# Tuning a minibinder against HPr

HPr is a small phosphocarrier protein of bacterial sugar uptake, and this one comes from Mycoplasmatota.

Target sequence: MKQHRFVISSKEGLHARPAAKLSQLASTYQDRIDIIYEDCQMTLKSIIGVMSLGIPEGAEFYIQVEGRNEDEMISRVQNLLLEEGLIE

Starting minibinder: MSAAERERRRKRGIKIIKKLLKRAKELMDEVAGHGDEEVMQYLKNVRKRLKKLKKEAEENKGIDVVSLEKQVAPFALVVALLAKLVAAIVSQ

Modelled complex:
């Protein structure tokens, strides 16, 4: 199990476009991948679920991966967040 | 942007949030009898965030209205999508 902390730097927060791309990436992973924000932990694979969290600018959240190739999957998530301008 | 325009946009944002909160509550009531725990959790998340935004906007007349509008807009989409899911669930 691997967990990685991220902080949103985008003024728009985790809005529809990056949420869709994150959930699409998460859906390629055969094993468990969750998003953790405040007191909520839920699957990263659901676009509606991710959007329902309403993660704003400056907020910290965690991605937790439990399965095969955990480090690679964390790296893919980090690269996607960087490409979308959500983190620095 | 004028102070009067900022105040109008702040109040409009609060009104939109109240409307979304009411809609989310109606959806929770509709789906409650159908045992869909995921949809119920998503509605609870939406209401939690909207209540926090509403409080911030009500307590801070100097709030950044552009930021407020950007934070509220995704919830209008989420509530619309959840309404479609709830309609499908209750129509089974």
């Amino acid at each position: 199990m691997k967990q990685h902390r991220f902080v949103i730097s985008s003024k728009e927060g985790l809005h529809a476009r990056p949420a869709a791309k994150l959930s699409q990436l998460a859906s390629t992973y055969q094993d468990r991948i969750d998003i953790i924000y405040e007191d909520c932990q839920m699957t990263l694979k659901s676009i509606i679920g991710v959007m329902s969290l309403g993660i704003p600018e400056g907020a910290e959240f965690y991605i937790q991966v439990e399965g095969r190739n955990e480090d690679e999957m964390i790296s893919r998530v980090q690269n996607l967040l960087l490409e979308e301008g959500l983190i620095e | 942007m004028s102070a009067a325009e900022r105040e109008r946009r702040r109040k409009r944002g609060i009104k939109i949030i109240k409307k979304l909160l009411k809609r989310a509550k109606e959806l929770m009531d509709e789906v409650a009898g159908h045992g869909d725990e995921e949809v119920m959790q998503y509605l609870k998340n939406v209401r939690k965030r909207l209540k926090k935004l509403k409080k911030e906007a009500e307590e801070n007349k100097g709030i950044d209205v552009v930021s407020l509008e950007k934070q509220v807009a995704p919830f209008a989409l989420v509530v619309a999508l959840l309404a479609k899911l709830v309609a499908a669930i209750v129509s089974q």

The binder's second and third helices face a site around HPr's helical residues I48 to L53, bordered by strands and loops. Every structure here, and every verdict on whether binding rises, falls or holds, is computed rather than measured. Each trial alters the template, meaning the best design so far.

## 1. Positions 42 and 49

Which way would binding move with Y to K at position 42 and R to Y at position 49? Sharply downward, most likely, so the template stays.

The variant has no reliable pose. In the template, helix 2's Y42 rests on HPr's M42, I48 and G49 and hydrogen-bonds to its S46, while R49 meets HPr's L53. Lysine seems ill-suited to that mostly nonpolar patch, but either swap could be responsible.

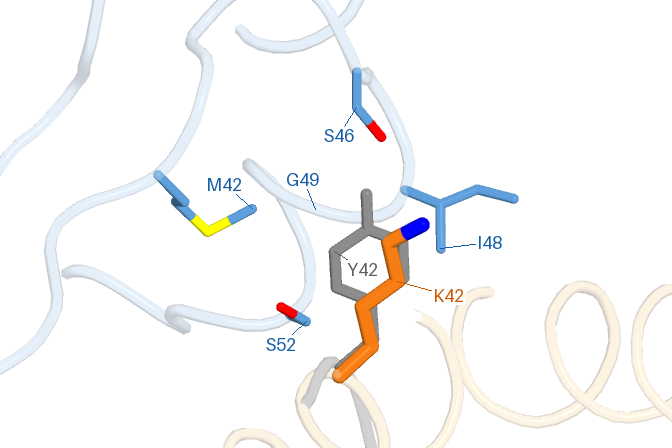
Y to K at position 42, overlaid on the template's pose near HPr's M42, S46 and I48, with the old side chain gray, the new orange and target residues blue. Only one of the repeated predictions is pictured each time, with dashes for its possible hydrogen bonds; the text follows the consensus of the predictions, so the two can differ.

## 2. Position 70

Does K to F at position 70 make a better or worse binder? Neither, by prediction, and the swap is left out.

This helix 3 lysine has no stable contact. The ring reaches HPr's E12, apparently to little benefit.

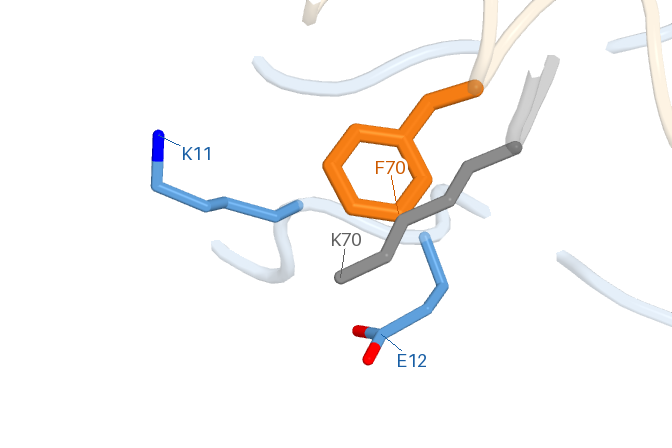
K to F at position 70, beside HPr's K11 and E12.

## 3. Positions 42 and 75

Do Y to F at position 42 and F to Y at position 75 improve recognition? No, predicted recognition is far worse, and both are discarded.

No dependable pose emerges. Position 42 loses the hydroxyl that bonds to HPr's S46, while helix 3's position 75 gains one beside HPr's G54. Either could matter.

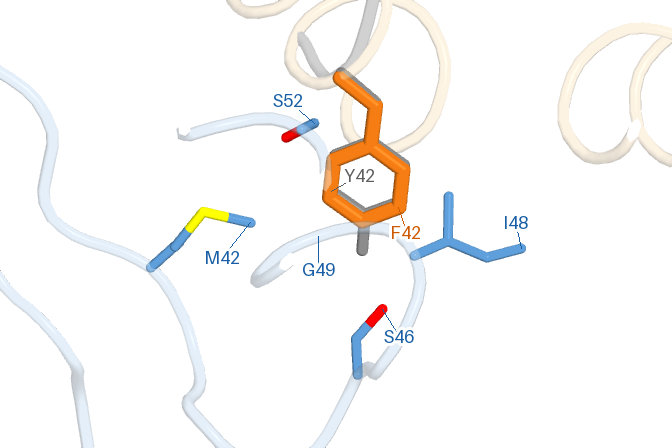
Y to F at position 42, near HPr's M42, S46 and I48.

## 4. Positions 49 and 85

Would you keep R to F at position 49 with L to R at position 85? Keep them: predicted binding improves greatly, making this the template.

Where arginine meets only HPr's L53, the ring also covers Y37, E38 and C40, plausibly filling a largely hydrophobic patch. Position 85, on helix 3, gives up HPr's I48. The binder's Q71 and F75 gain HPr's P56 and L53, respectively. Neither swap can take sole credit.

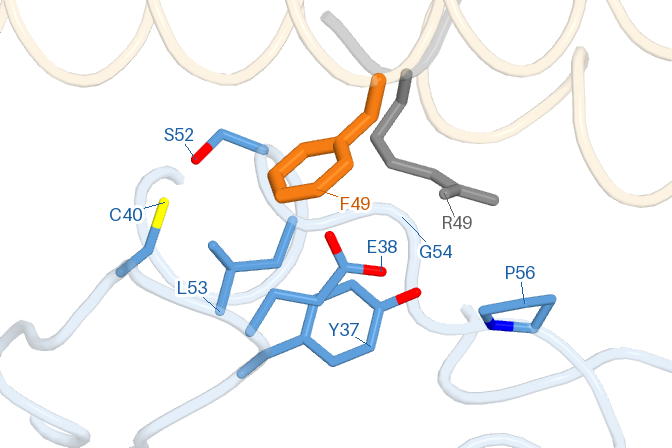
R to F at position 49, among HPr's Y37, E38, C40 and L53.

## 5. Positions 71 and 75

Is binding better or worse with Q to R at position 71 and F to L at position 75? Much worse in the model, so the template stands.

Arginine only grazes HPr's P56, which glutamine rests against. Leucine trades HPr's L53 and G54 for S52. Both swaps may loosen this stretch of helix 3.

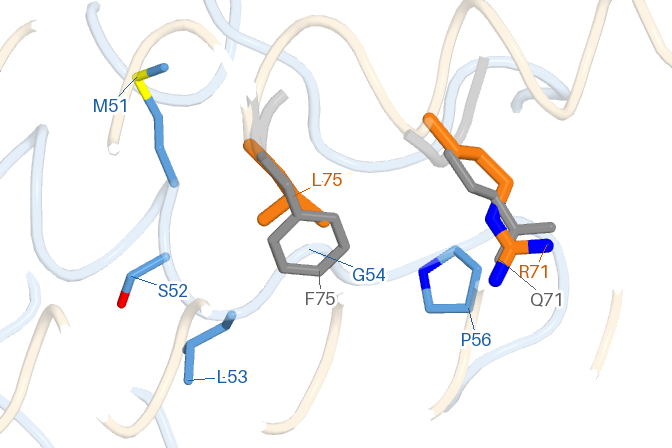
Q to R at position 71 and F to L at position 75, near HPr's S52, L53, G54 and P56.

## 6. Position 74

What's the likely effect of P to N at position 74? A gain in binding, and the swap joins the template.

Proline merely brushes HPr's M51, whereas asparagine hydrogen-bonds to the backbone of HPr's E12. That bond may explain the gain, as might removing a proline from helix 3. The binder's L81 picks up HPr's M51, while its F75 loses HPr's L53.

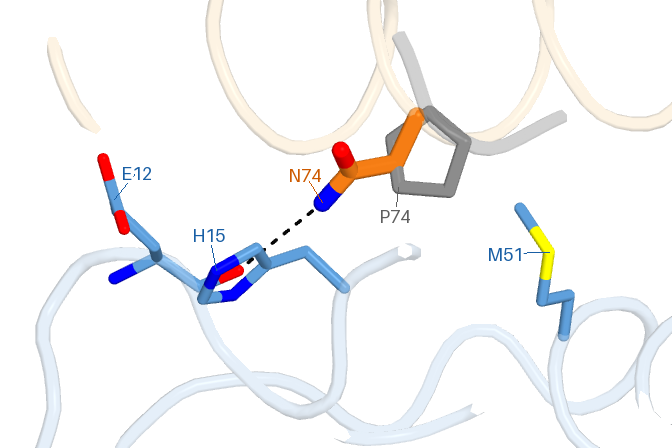
P to N at position 74, with HPr's E12, H15 and M51.

## 7. Position 49

Where would binding go with F to L at position 49? Far downward, most likely, so phenylalanine stays.

Leucine retains HPr's Y37, E38 and L53 but misses C40. The binder's N45 shifts from HPr's S52 to C40, and its D64 loses a salt bridge to HPr's K11. Hydrophobicity alone seems insufficient without a broad ring.

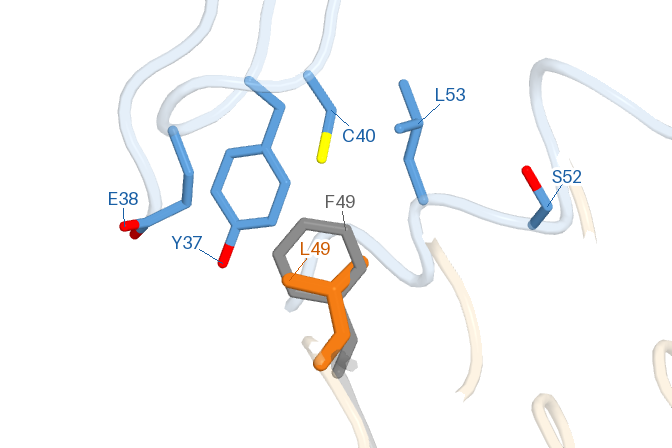
F to L at position 49, beside HPr's Y37, C40 and L53.

## 8. Position 64

Is the binder better or worse for D to N at position 64? Neither; predicted binding is comparable, and aspartate remains.

The neutral amide gives up this loop residue's salt bridge to HPr's K11, suggesting that the pairing contributes little.

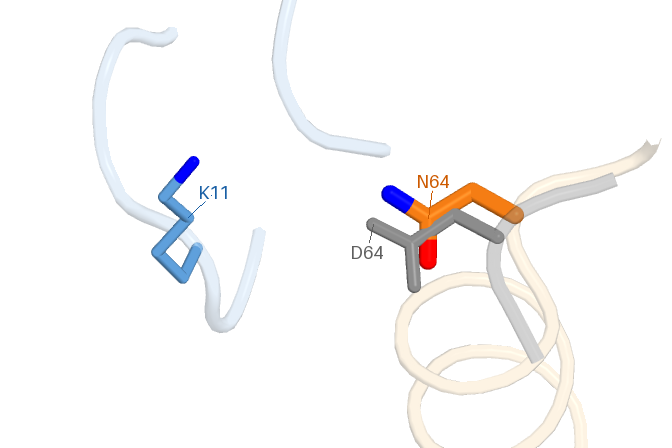
D to N at position 64, near HPr's K11.

## 9. Position 70

Does K to F at position 70 improve recognition on the current template? Yes, predicted recognition improves, and the swap is carried forward.

Lysine only skims HPr's K11 and E12. The ring lies against both, probably using their nonpolar stems, and the binder's F75 regains HPr's L53. The contrast with trial 2 suggests that the intervening swaps position it better.

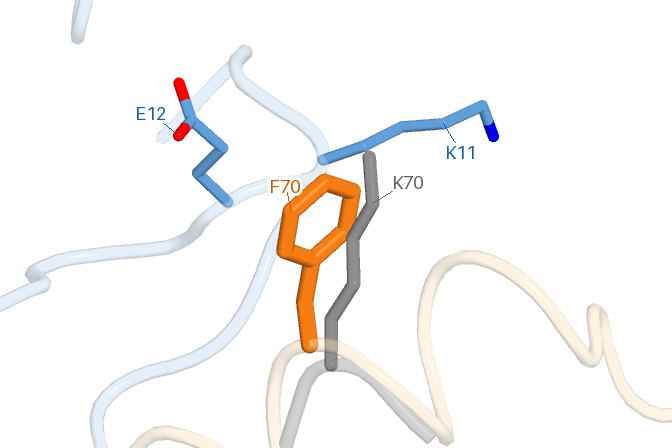
K to F at position 70, alongside HPr's K11 and E12.

## 10. Positions 48 and 49

Would you keep or drop K to R at position 48 with F to A at position 49? Drop them; predicted binding suffers badly.

Arginine preserves helix 2's salt bridge to HPr's D39. Alanine abandons HPr's Y37, E38 and C40 and hardly reaches L53. The missing ring is the likelier cause, given trial 7.

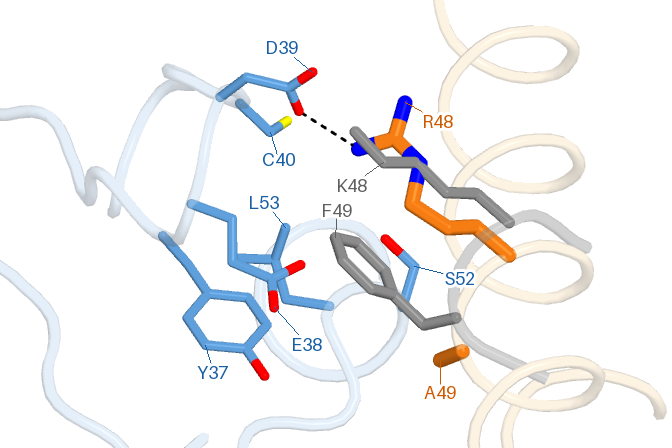
K to R at position 48 and F to A at position 49, near HPr's Y37, D39, C40 and L53.

## 11. Position 49

Does F to Y at position 49 leave binding better or worse? Neither; it looks about equal in the model, so the template is unchanged.

Tyrosine loses HPr's E38 but still covers Y37, C40 and L53. Either ring seems adequate, which points to position 42 as the trouble in trial 1.

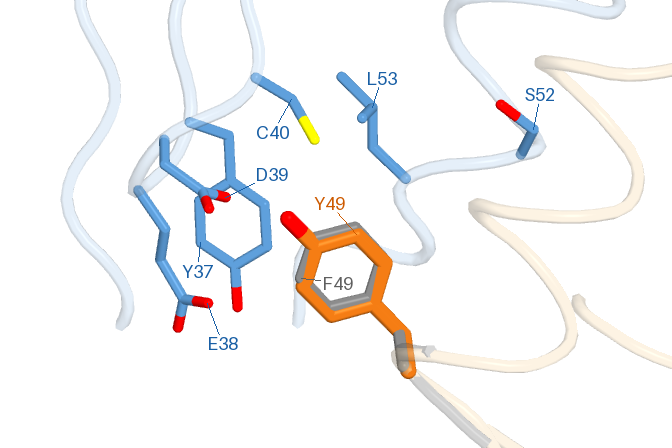
F to Y at position 49, among HPr's Y37, C40 and L53.

## 12. Position 75

What should we expect from F to D at position 75? Likely a loss in binding, so it is set aside.

The ring lies on HPr's L53 and G54, while aspartate scarcely reaches M51 and G54. The binder's N74 also switches its backbone bond from HPr's E12 to M51. A short, charged group probably covers this surface poorly.

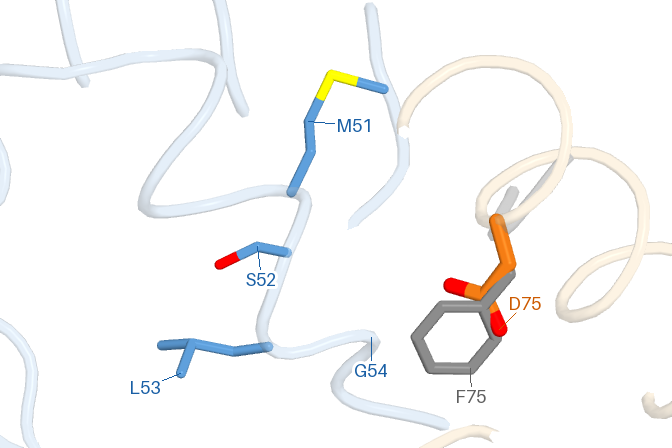
F to D at position 75, near HPr's M51, L53 and G54.

## 13. Positions 70 and 71

Which way would F to L at position 70 and Q to M at position 71 move binding? Downward, most likely; neither is kept.

Leucine still meets HPr's K11 and E12, and methionine adds HPr's G54 to P56. The binder's F75 loses HPr's L53, but that also happens harmlessly in trial 11, so the contacts don't explain the drop.

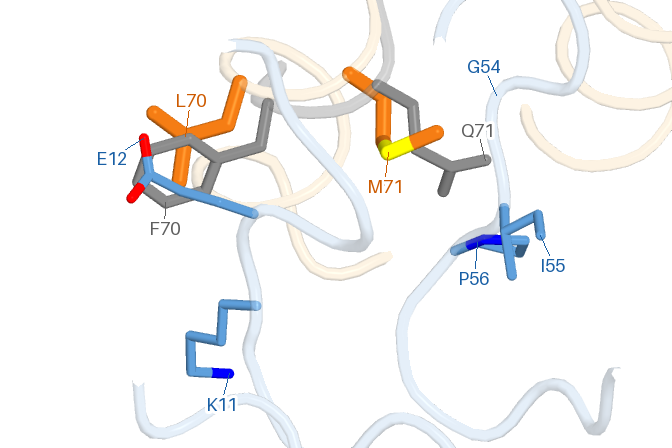
F to L at position 70 and Q to M at position 71, with HPr's K11, E12, G54 and P56.

## 14. Positions 42 and 75

Do Y to H at position 42 and F to V at position 75 make a better or worse binder? A far worse one, by prediction, so the template holds.

Histidine keeps HPr's I48 and G49 but loses M42 and the S46 bond. Valine makes no lasting contact, and the binder's F49 slips off HPr's Y37, E38 and C40. Shrinking both side chains may unseat the interface.

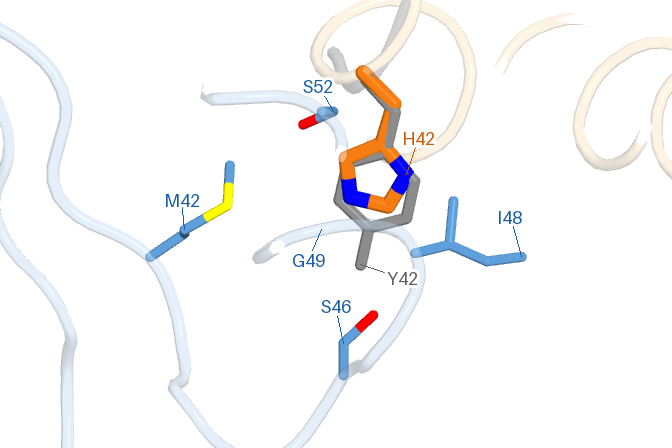
Y to H at position 42, near HPr's M42, S46, I48 and G49.

## 15. Positions 45 and 52

Is recognition improved by N to D at position 45 and K to A at position 52? No, it is predicted to worsen drastically, and both are rejected.

The model finds no convincing pose. In the template's helix 2, N45 hydrogen-bonds to HPr's S52 and K52 pairs with HPr's E38. Both swaps make the binder more negative near HPr's acidic E38 and D39, a plausible penalty.

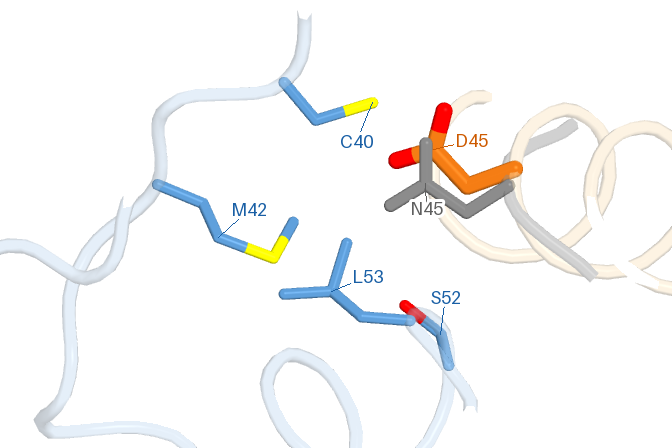
N to D at position 45, overlaid on the template's pose near HPr's C40, M42 and S52.

## 16. Position 75

Would you keep F to Y at position 75 on its own? Drop it; predicted binding suffers.

Tyrosine keeps HPr's G54 and hydrogen-bonds to the backbone of L53 instead of packing against it. However, the binder's N74 leaves HPr's E12 and H15 for the backbone of M51. The new bond may come at the cost of the surrounding fit.

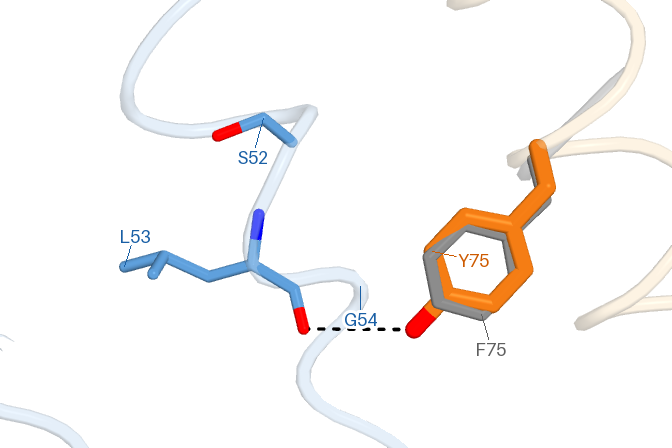
F to Y at position 75, beside HPr's S52, L53 and G54.

## What HPr wants from a binder

The best design comes from trial 9 and carries F49, F70, N74 and R85. It is predicted to bind far better than the start, with a confidently modelled interface.

Final sequence: MSAAERERRRKRGIKIIKKLLKRAKELMDEVAGHGDEEVMQYLKNVRKFLKKLKKEAEENKGIDVVSLEFQVANFALVVALLAKRVAAIVSQ

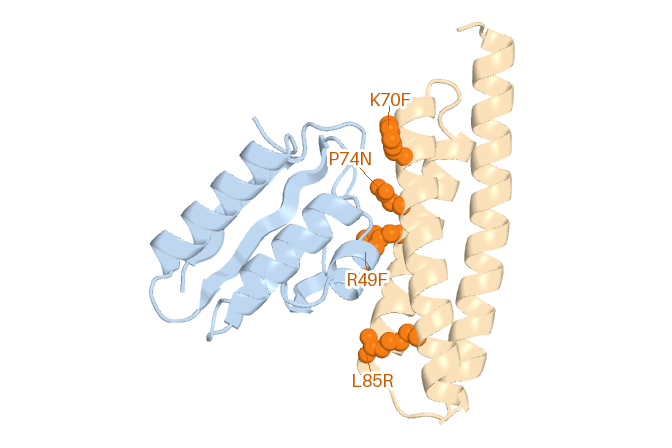
The final complex, with HPr pale blue, the binder pale orange and side chains that differ from the start as orange spheres.

The predictions favor an aromatic ring, F or Y, at binder position 49, over HPr's Y37, C40 and L53. They prefer phenylalanine at 75, against HPr's L53 and G54, and asparagine at 74 to bond with the backbone of HPr's E12. Phenylalanine at 70 helps with the other gains in place. The binder's nonpolar V46, L77, V78 and L82 cover HPr's I48, M51 and S52, though none is varied.

The binder's Y42, N45, K52 and Q71 look worth retaining, but they are only changed in paired swaps. Its charge at 64 appears dispensable. The predictions argue against shrinking the ring at 49, placing a charge or hydroxyl at 75, and probably against making helix 2 more negative near HPr's acidic loop.